The target is an antitoxin Xre/MbcA/ParS-like toxin-binding domain-containing protein from Bacteroidota, and the binder is a nanobody. All structures and binding effects here come from computation, not experiment.

Target sequence: MAIRRKASVVSPRLAARKVTAKVSHPASVSIIYSGMEQSENQMTPFEKMEKLHQGISKAHLERLKVRTELDYDKLSHVLSVTRSTLIKKKGEQKYSFAVGERILDLADIYSYGYKVFEDEVKFRDWMFKPNHALGGKAPYDILDNQFGRQEVRNLIGRIEYGVYS

Starting nanobody, numbered sequentially: QVQLQESGGGLVQAGGSLRLSCAASGSTFSIIEMGWYRQAPGKQRELLASILEADTTMYADSVKDRFTISRDNAKNTVYLQINSLKPEDTAVYYCNSLVFDGRRRALRYWGQGTQVTVSS

Predicted structure:
Amino acid sequence: MAIRRKASVVSPRLAARKVTAKVSHPASVSIIYSGMEQSENQMTPFEKMEKLHQGISKAHLERLKVRTELDYDKLSHVLSVTRSTLIKKKGEQKYSFAVGERILDLADIYSYGYKVFEDEVKFRDWMFKPNHALGGKAPYDILDNQFGRQEVRNLIGRIEYGVYS
Amino acid sequence: QVQLQESGGGLVQAGGSLRLSCAASGSTFSIIEMGWYRQAPGKQRELLASILEADTTMYADSVKDRFTISRDNAKNTVYLQINSLKPEDTAVYYCNSLVFDGRRRALRYWGQGTQVTVSS
């Protein structure tokens, strides 16, 4: 004697997704390291020190340039080096430790800003807008030294935690 | 949307060569970077080479002497010339592209991969 069971229809909600091209969100993508999904703002100080020891190359600067939309004039200003210094290197040729450190520091700031704003265009625009907390200067205007870079980080942090924009 | 289509994989004898191609197509994008990765069974995907605008290249140390990346901007196509192949180069090879879309967002796309098998 068979006990009758009602067959349950398989839920139509379980649809297999096609595996095609993957899309990574900008906030989860490294600014200057190809293929690295850990962004610079997610690196520990020791991980950053290791990257600096390996050296920061022209290729890393080129990624920074493209990902930030800063031209060589703006990068020259922010990194406190001449345009010639930035342009002269090729490919995997390394910048000085000091220039490399500033490149990585700028990448860290942009990776953090991209994470917090969740909109690269909005963050890039914010970097150039006069800011009341900076006495009317834009965040970009103060990026040429470590104290200004830290103040920009502080502003981004205040936005993240809802203090002000 | 951006689509990446790899080709050029296959079976090859150790010491041989292959040329992999990856064509990017789609609407409303500009390419920031294209690159090649590989993944062997049971291993993590590893970056092999990438090429930026103005043909700036980067290579993994393990392949620097044997692999060459190049690009044809008119065709939005990147190539990977892989020489002196060894059995340990057997893997699925993936193309990757970082692009700006029409809203100037940086987005990363992957191809489906092409198998390279190196026999001893």

The nanobody's CDR1 and CDR2 rest against the target helix bearing A59, E62, R63 and V66, with binder E33 forming a salt bridge to R63. Its framework meets target S34 and G35, while CDR3 reaches target V23, S24 and E69. Each mutant is compared with the parent sequence, the best design so far.

## Mutant 1

Binder T56, in CDR2, packs against target A59 and G91. How would you rate T56Q?

Result: Most likely very harmful to binding. No reliable pose emerges; the longer glutamine may fit poorly here.

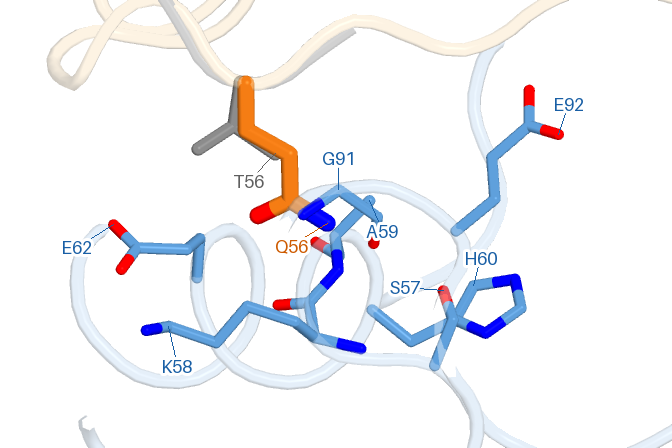
T56Q overlaid on the parent's pose near target A59 and G91, with the old side chain gray, the new orange and target residues blue. Dashes in these pictures mark polar contacts in a single prediction; the text follows the consensus of the predictions, so the two can differ.

## Mutant 2

Binder R108, in CDR3, shares a backbone hydrogen bond with target S24 and lies near target R63. How would binding shift with R108L?

Result: It would probably strengthen greatly. Leucine keeps the bond and packs against target G35, and removing a positive charge near R63 plausibly relieves repulsion. R108L enters the parent sequence.

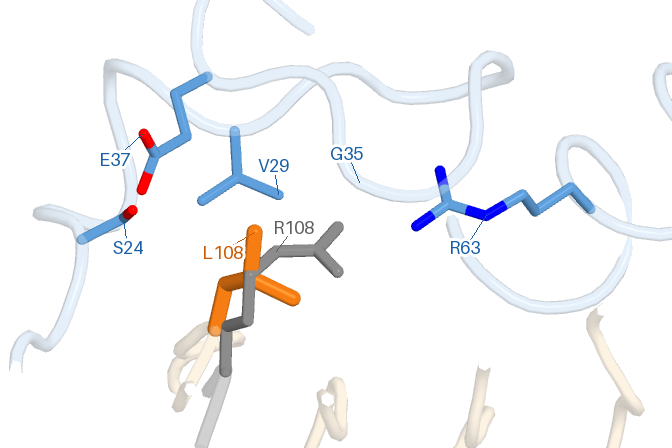
R108L near target S24, G35 and R63.

## Mutant 3

Binder S50 (CDR2) grazes target S34, while CDR3's L98 brushes target V29, R63 and R67, and its R105 brushes P26. What would you expect from S50D, L98A and R105N?

Result: Probably much weaker binding. D50 hydrogen-bonds to target S34 and N105 to E120, but A98 loses contact, and the shifted binder gives up its backbone bond to S24. No single change can be blamed.

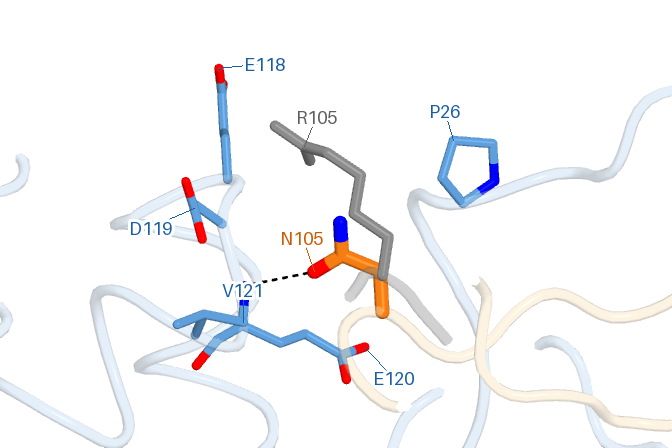
R105N near target P26 and E120.

## Mutant 4

Binder G102, in CDR3, has no steady target contact. What's the verdict on G102S?

Result: Indifferent, with predicted binding about the same. Serine also makes no lasting contact, and the parent sequence stays.

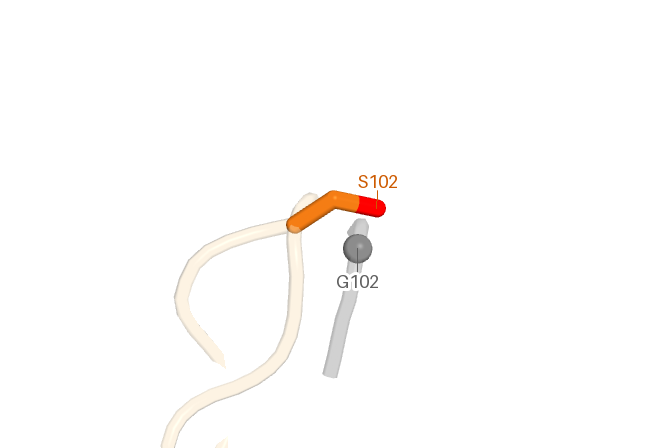
G102S, with the old binder overlaid on the new pose and no target residue close enough to draw.

## Mutant 5

In CDR3, binder N96 grazes target G35 and Y109 lies against target V23. How do N96D and Y109D rate?

Result: Very harmful, most likely, leaving no dependable pose. Losing aromatic packing or adding negative charges near target E37 could be responsible.

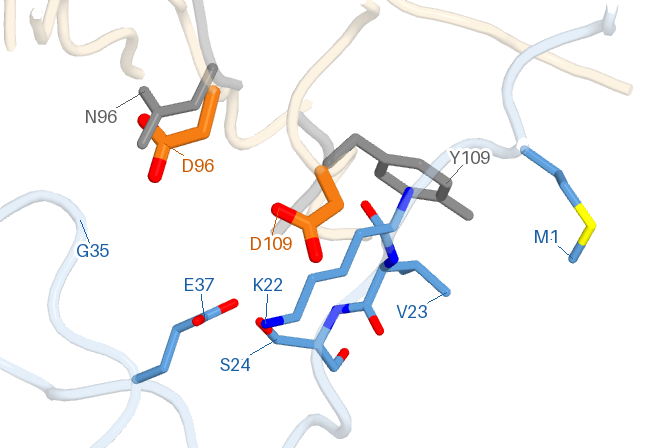
N96D and Y109D overlaid on the parent's pose near target V23, G35 and E37.

## Mutant 6

In CDR2, binder L52 packs against target E62 and R63, and Y59's backbone hydrogen-bonds to target E92. How would binding respond to L52E and Y59F?

Result: It would likely weaken sharply. E52 only skims target E62, and F59 loses contact. An acid beside E62 may be repelled, though neither change is tested alone.

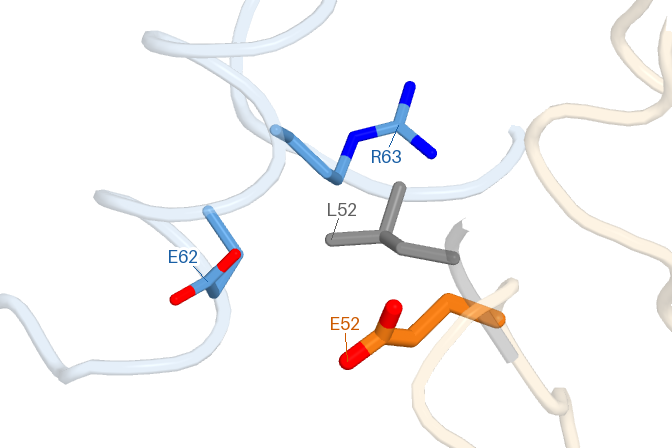
L52E near target E62 and R63.

## Mutant 7

Binder L108 bonds to target S24 through its backbone and covers G35. What should L108T do?

Result: Probably weaken binding. The pose moves and both contacts go, leaving threonine brushing target V23, H25 and V29. The shorter side chain may seat this stretch of CDR3 less well.

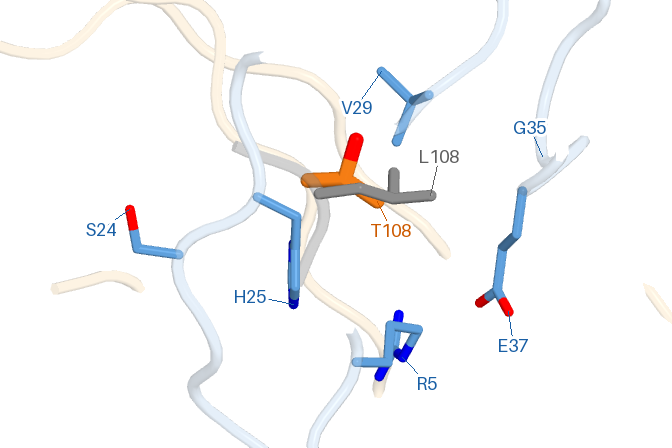
L108T near target S24, H25, V29 and G35.

## Mutant 8

Binder T56 rests on target A59 and E62, L98 brushes V29, R63 and R67, and A106 (CDR3) lies against R67. What's the verdict on T56I, L98E and A106P?

Result: Unfavorable, with weaker binding predicted. I56 keeps its partners, E98 forms salt bridges with both target arginines, and P106 packs more widely. However, binder I32 loses packing on target V66, and Y37 on G35, which may outweigh the gains.

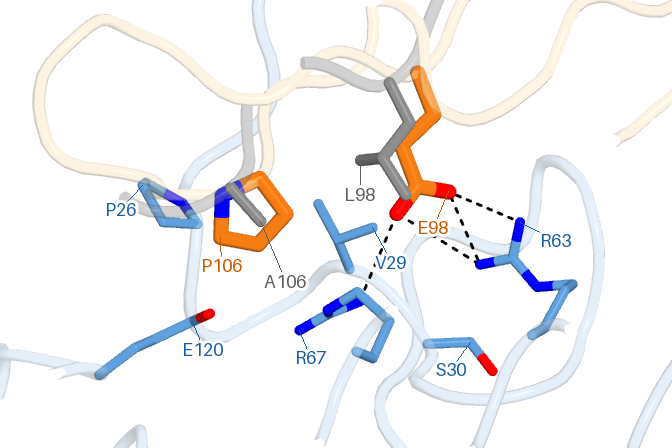
L98E and A106P near target V29, R63, R67 and E120.

## Mutant 9

Binder S50 and L98 touch the target lightly, at S34 and around R63 respectively, while L108 holds target S24 and G35. How would you rate S50A, L98Y and L108G?

Result: Most likely very harmful. With no trustworthy pose, contacts cannot show which change matters.

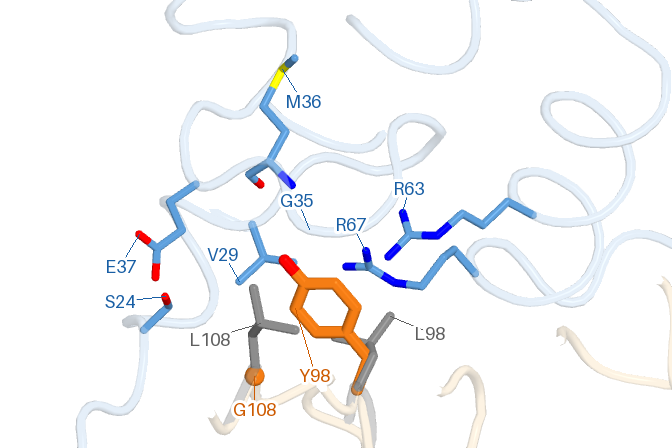
L98Y and L108G overlaid on the parent's pose near target S24, G35, R63 and R67.

## Mutant 10

Binder Y59 bonds to target E92, A106 rests on R67, and L108 meets S24 and G35. How would binding shift with Y59K, A106S and L108I?

Result: It would probably hold steady. K59 keeps the backbone bond, and S106 hydrogen-bonds to target R67 and E120. In the shifted pose, I108 packs against target S24 and V29 without the S24 bond. Gains and losses may cancel, and the parent sequence stays.

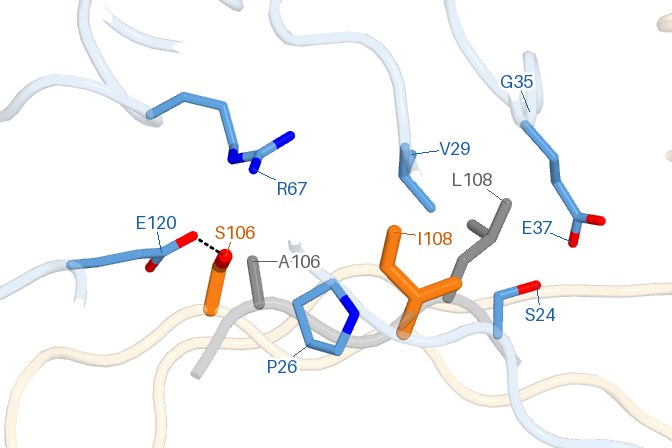
A106S and L108I near target S24, V29, R67 and E120.

## Mutant 11

Binder A54 (CDR2) has no steady contact, F100 (CDR3) grazes target E69, and L108 meets target S24 and G35. What do you expect of A54T, F100Y and L108N?

Result: Probably stronger binding. T54 brushes target V66, N108 retains a bond to S24, and Y100 packs against and hydrogen-bonds to E120. As the pose shifts, binder R104 swaps its salt bridge from target E69 to D119. Engaging this acidic patch may explain the gain, but the changes share the credit. All three join the parent sequence.

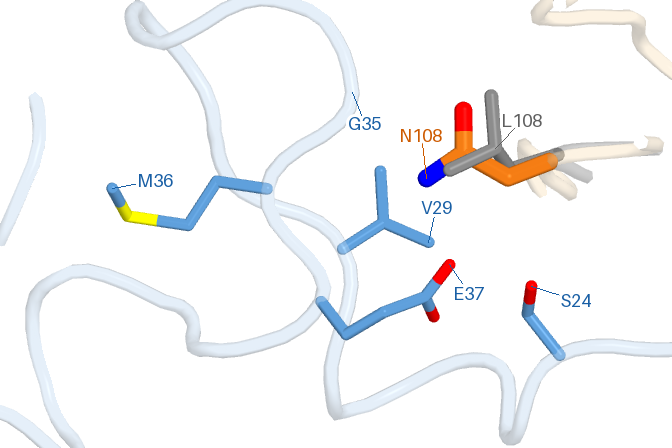
L108N near target S24, V29 and G35.

## Mutant 12

Binder L98 now packs against target R67. What's the verdict on L98G?

Result: Unfavorable, as binding is predicted to weaken. The contact vanishes, the pose moves, and binder R105 loses its salt bridge to target E118. Leucine probably braces CDR3 against R67's long side chain.

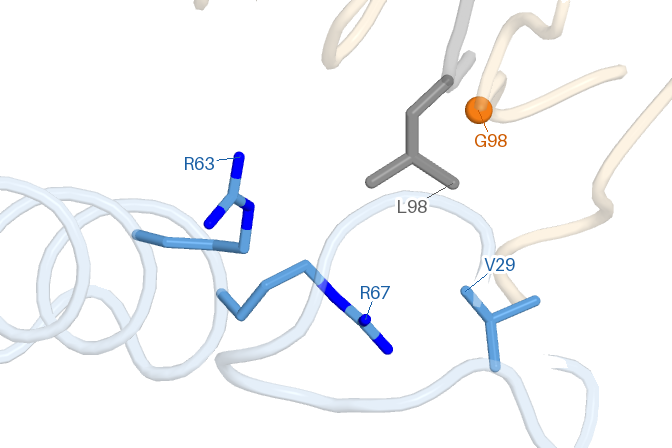
L98G near target V29, R63 and R67.

## Mutant 13

Binder L52 lies against target E62 and R63, Y59 grazes E92, and L107 (CDR3) covers P26. How do L52S, Y59L and L107G rate?

Result: Harmful, most likely. In a shifted pose, S52 meets target V66, L59 still grazes E92, and G107 only brushes V29. Losing the packing of two leucines is a plausible cause.

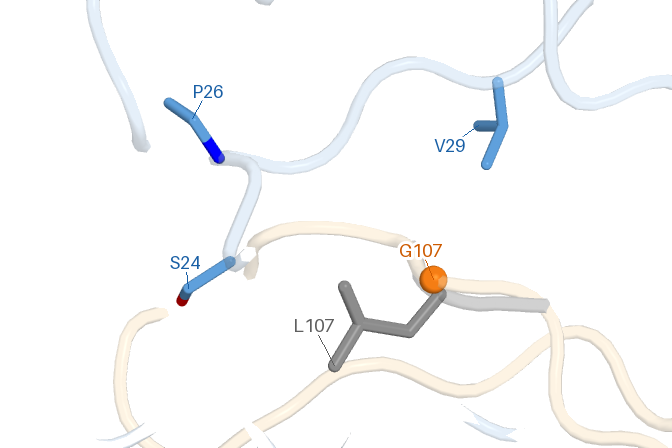
L107G near target S24, P26 and V29.

## Mutant 14

Binder N108 has a backbone hydrogen bond with target S24. How would binding respond to N108Y?

Result: It would probably stay level. Tyrosine keeps that bond, packs against target S24, V29 and G35, and hydrogen-bonds to G35 and R63. The pose shifts, however, and binder Y37 and W110 lose contacts with target S34 and G35, perhaps offsetting the gains. N108 stays.

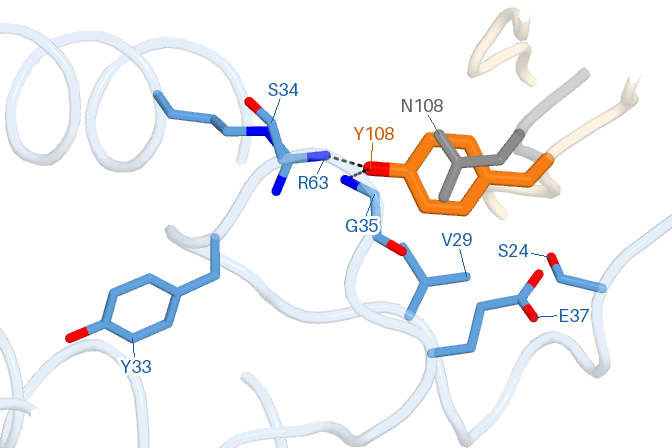
N108Y near target S24, V29, G35 and R63.

## Mutant 15

Binder T54 grazes target V66, and L98 rests on target R67. What should T54V and L98R do?

Result: Probably weaken binding greatly. The pose shifts and V54 loses contact. R98 hydrogen-bonds to the target backbone at S30 and Y33 but sits near the positive R67. Repulsion is plausible, though this change is not isolated.

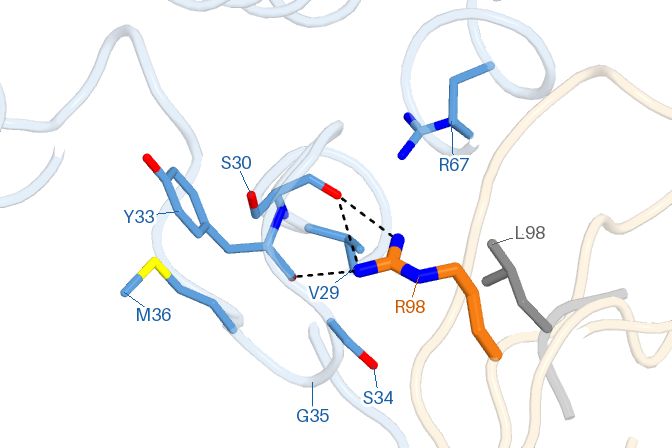
L98R near target S30, Y33 and R67.

## Mutant 16

Binder A106 makes a backbone hydrogen bond to target E120. What's the verdict on A106V?

Result: Unfavorable, with far weaker binding predicted. Valine packs against target V29 and E120, but the bond disappears, and binder R105 loses its hold on target P26 and E118. The branched side chain may push the loop out of place.

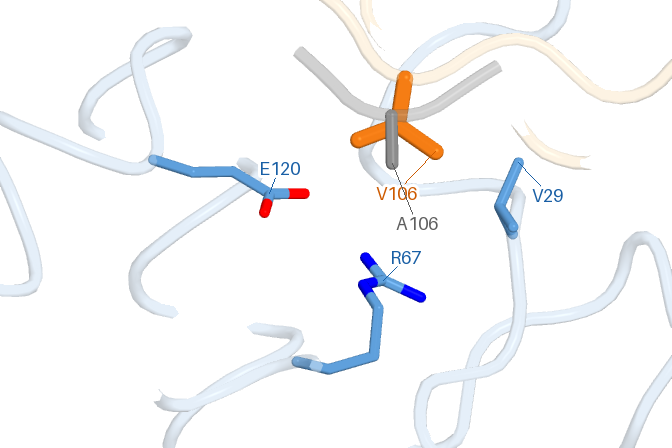
A106V near target V29, R67 and E120.

## Mutant 17

Binder I32 (CDR1) brushes target V66 and R67, while E53 (CDR2) packs against V66. How would you rate I32L and E53K?

Result: Beneficial, most likely. The pose shifts, L32 settles against target V66, and K53 only grazes it, while binder R105 loses its salt bridge to E118. Better hydrophobic fit may help, but the two effects cannot be separated. Both changes are kept.

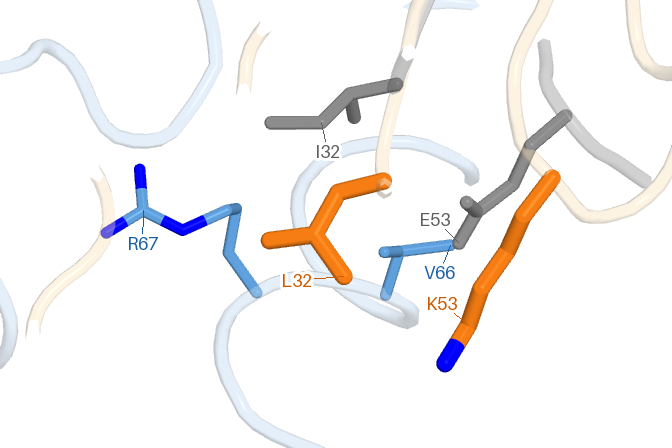
I32L and E53K near target V66 and R67.

## What this target wants

Mutant 17 is the best design overall, predicted to bind far more strongly than the start. It carries I32L, E53K, A54T, F100Y and R108N.

Final sequence: QVQLQESGGGLVQAGGSLRLSCAASGSTFSILEMGWYRQAPGKQRELLASILKTDTTMYADSVKDRFTISRDNAKNTVYLQINSLKPEDTAVYYCNSLVYDGRRRALNYWGQGTQVTVSS

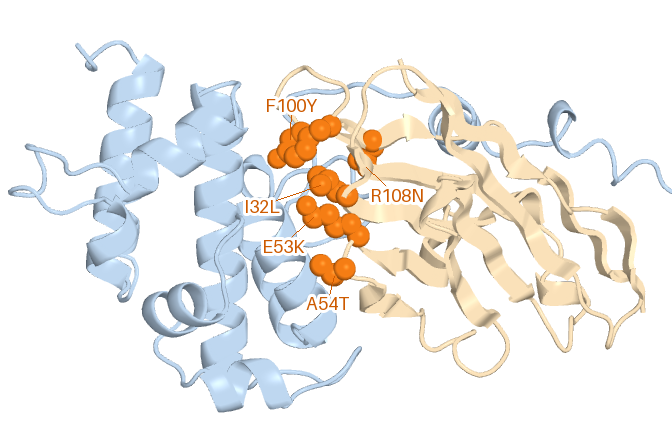
The final complex, with the target pale blue, the binder pale orange and side chains that differ from the start as orange spheres.

Along the target helix, the predictions favor leucines at binder 32, 52 and 98, against V66, E62/R63 and R67 respectively, with a compact T56 nearby. Binder E33 pairs with target R63 and joins Y37 and S50 in hydrogen-bonding to the S34–G35 loop. The target's acidic D119 and E120 appear to suit binder R104, Y100 and a small residue at 106, while L107 covers target P26. Binder 108 does best uncharged, with leucine, asparagine or tyrosine all workable.

The predictions argue against arginine at binder 108, threonine in place of leucine there, glutamine at 56, glycine at 98 and valine at 106. Evidence from combined changes also cautions against charges at 52 or 98. Extra contacts seem worth little when they displace existing ones.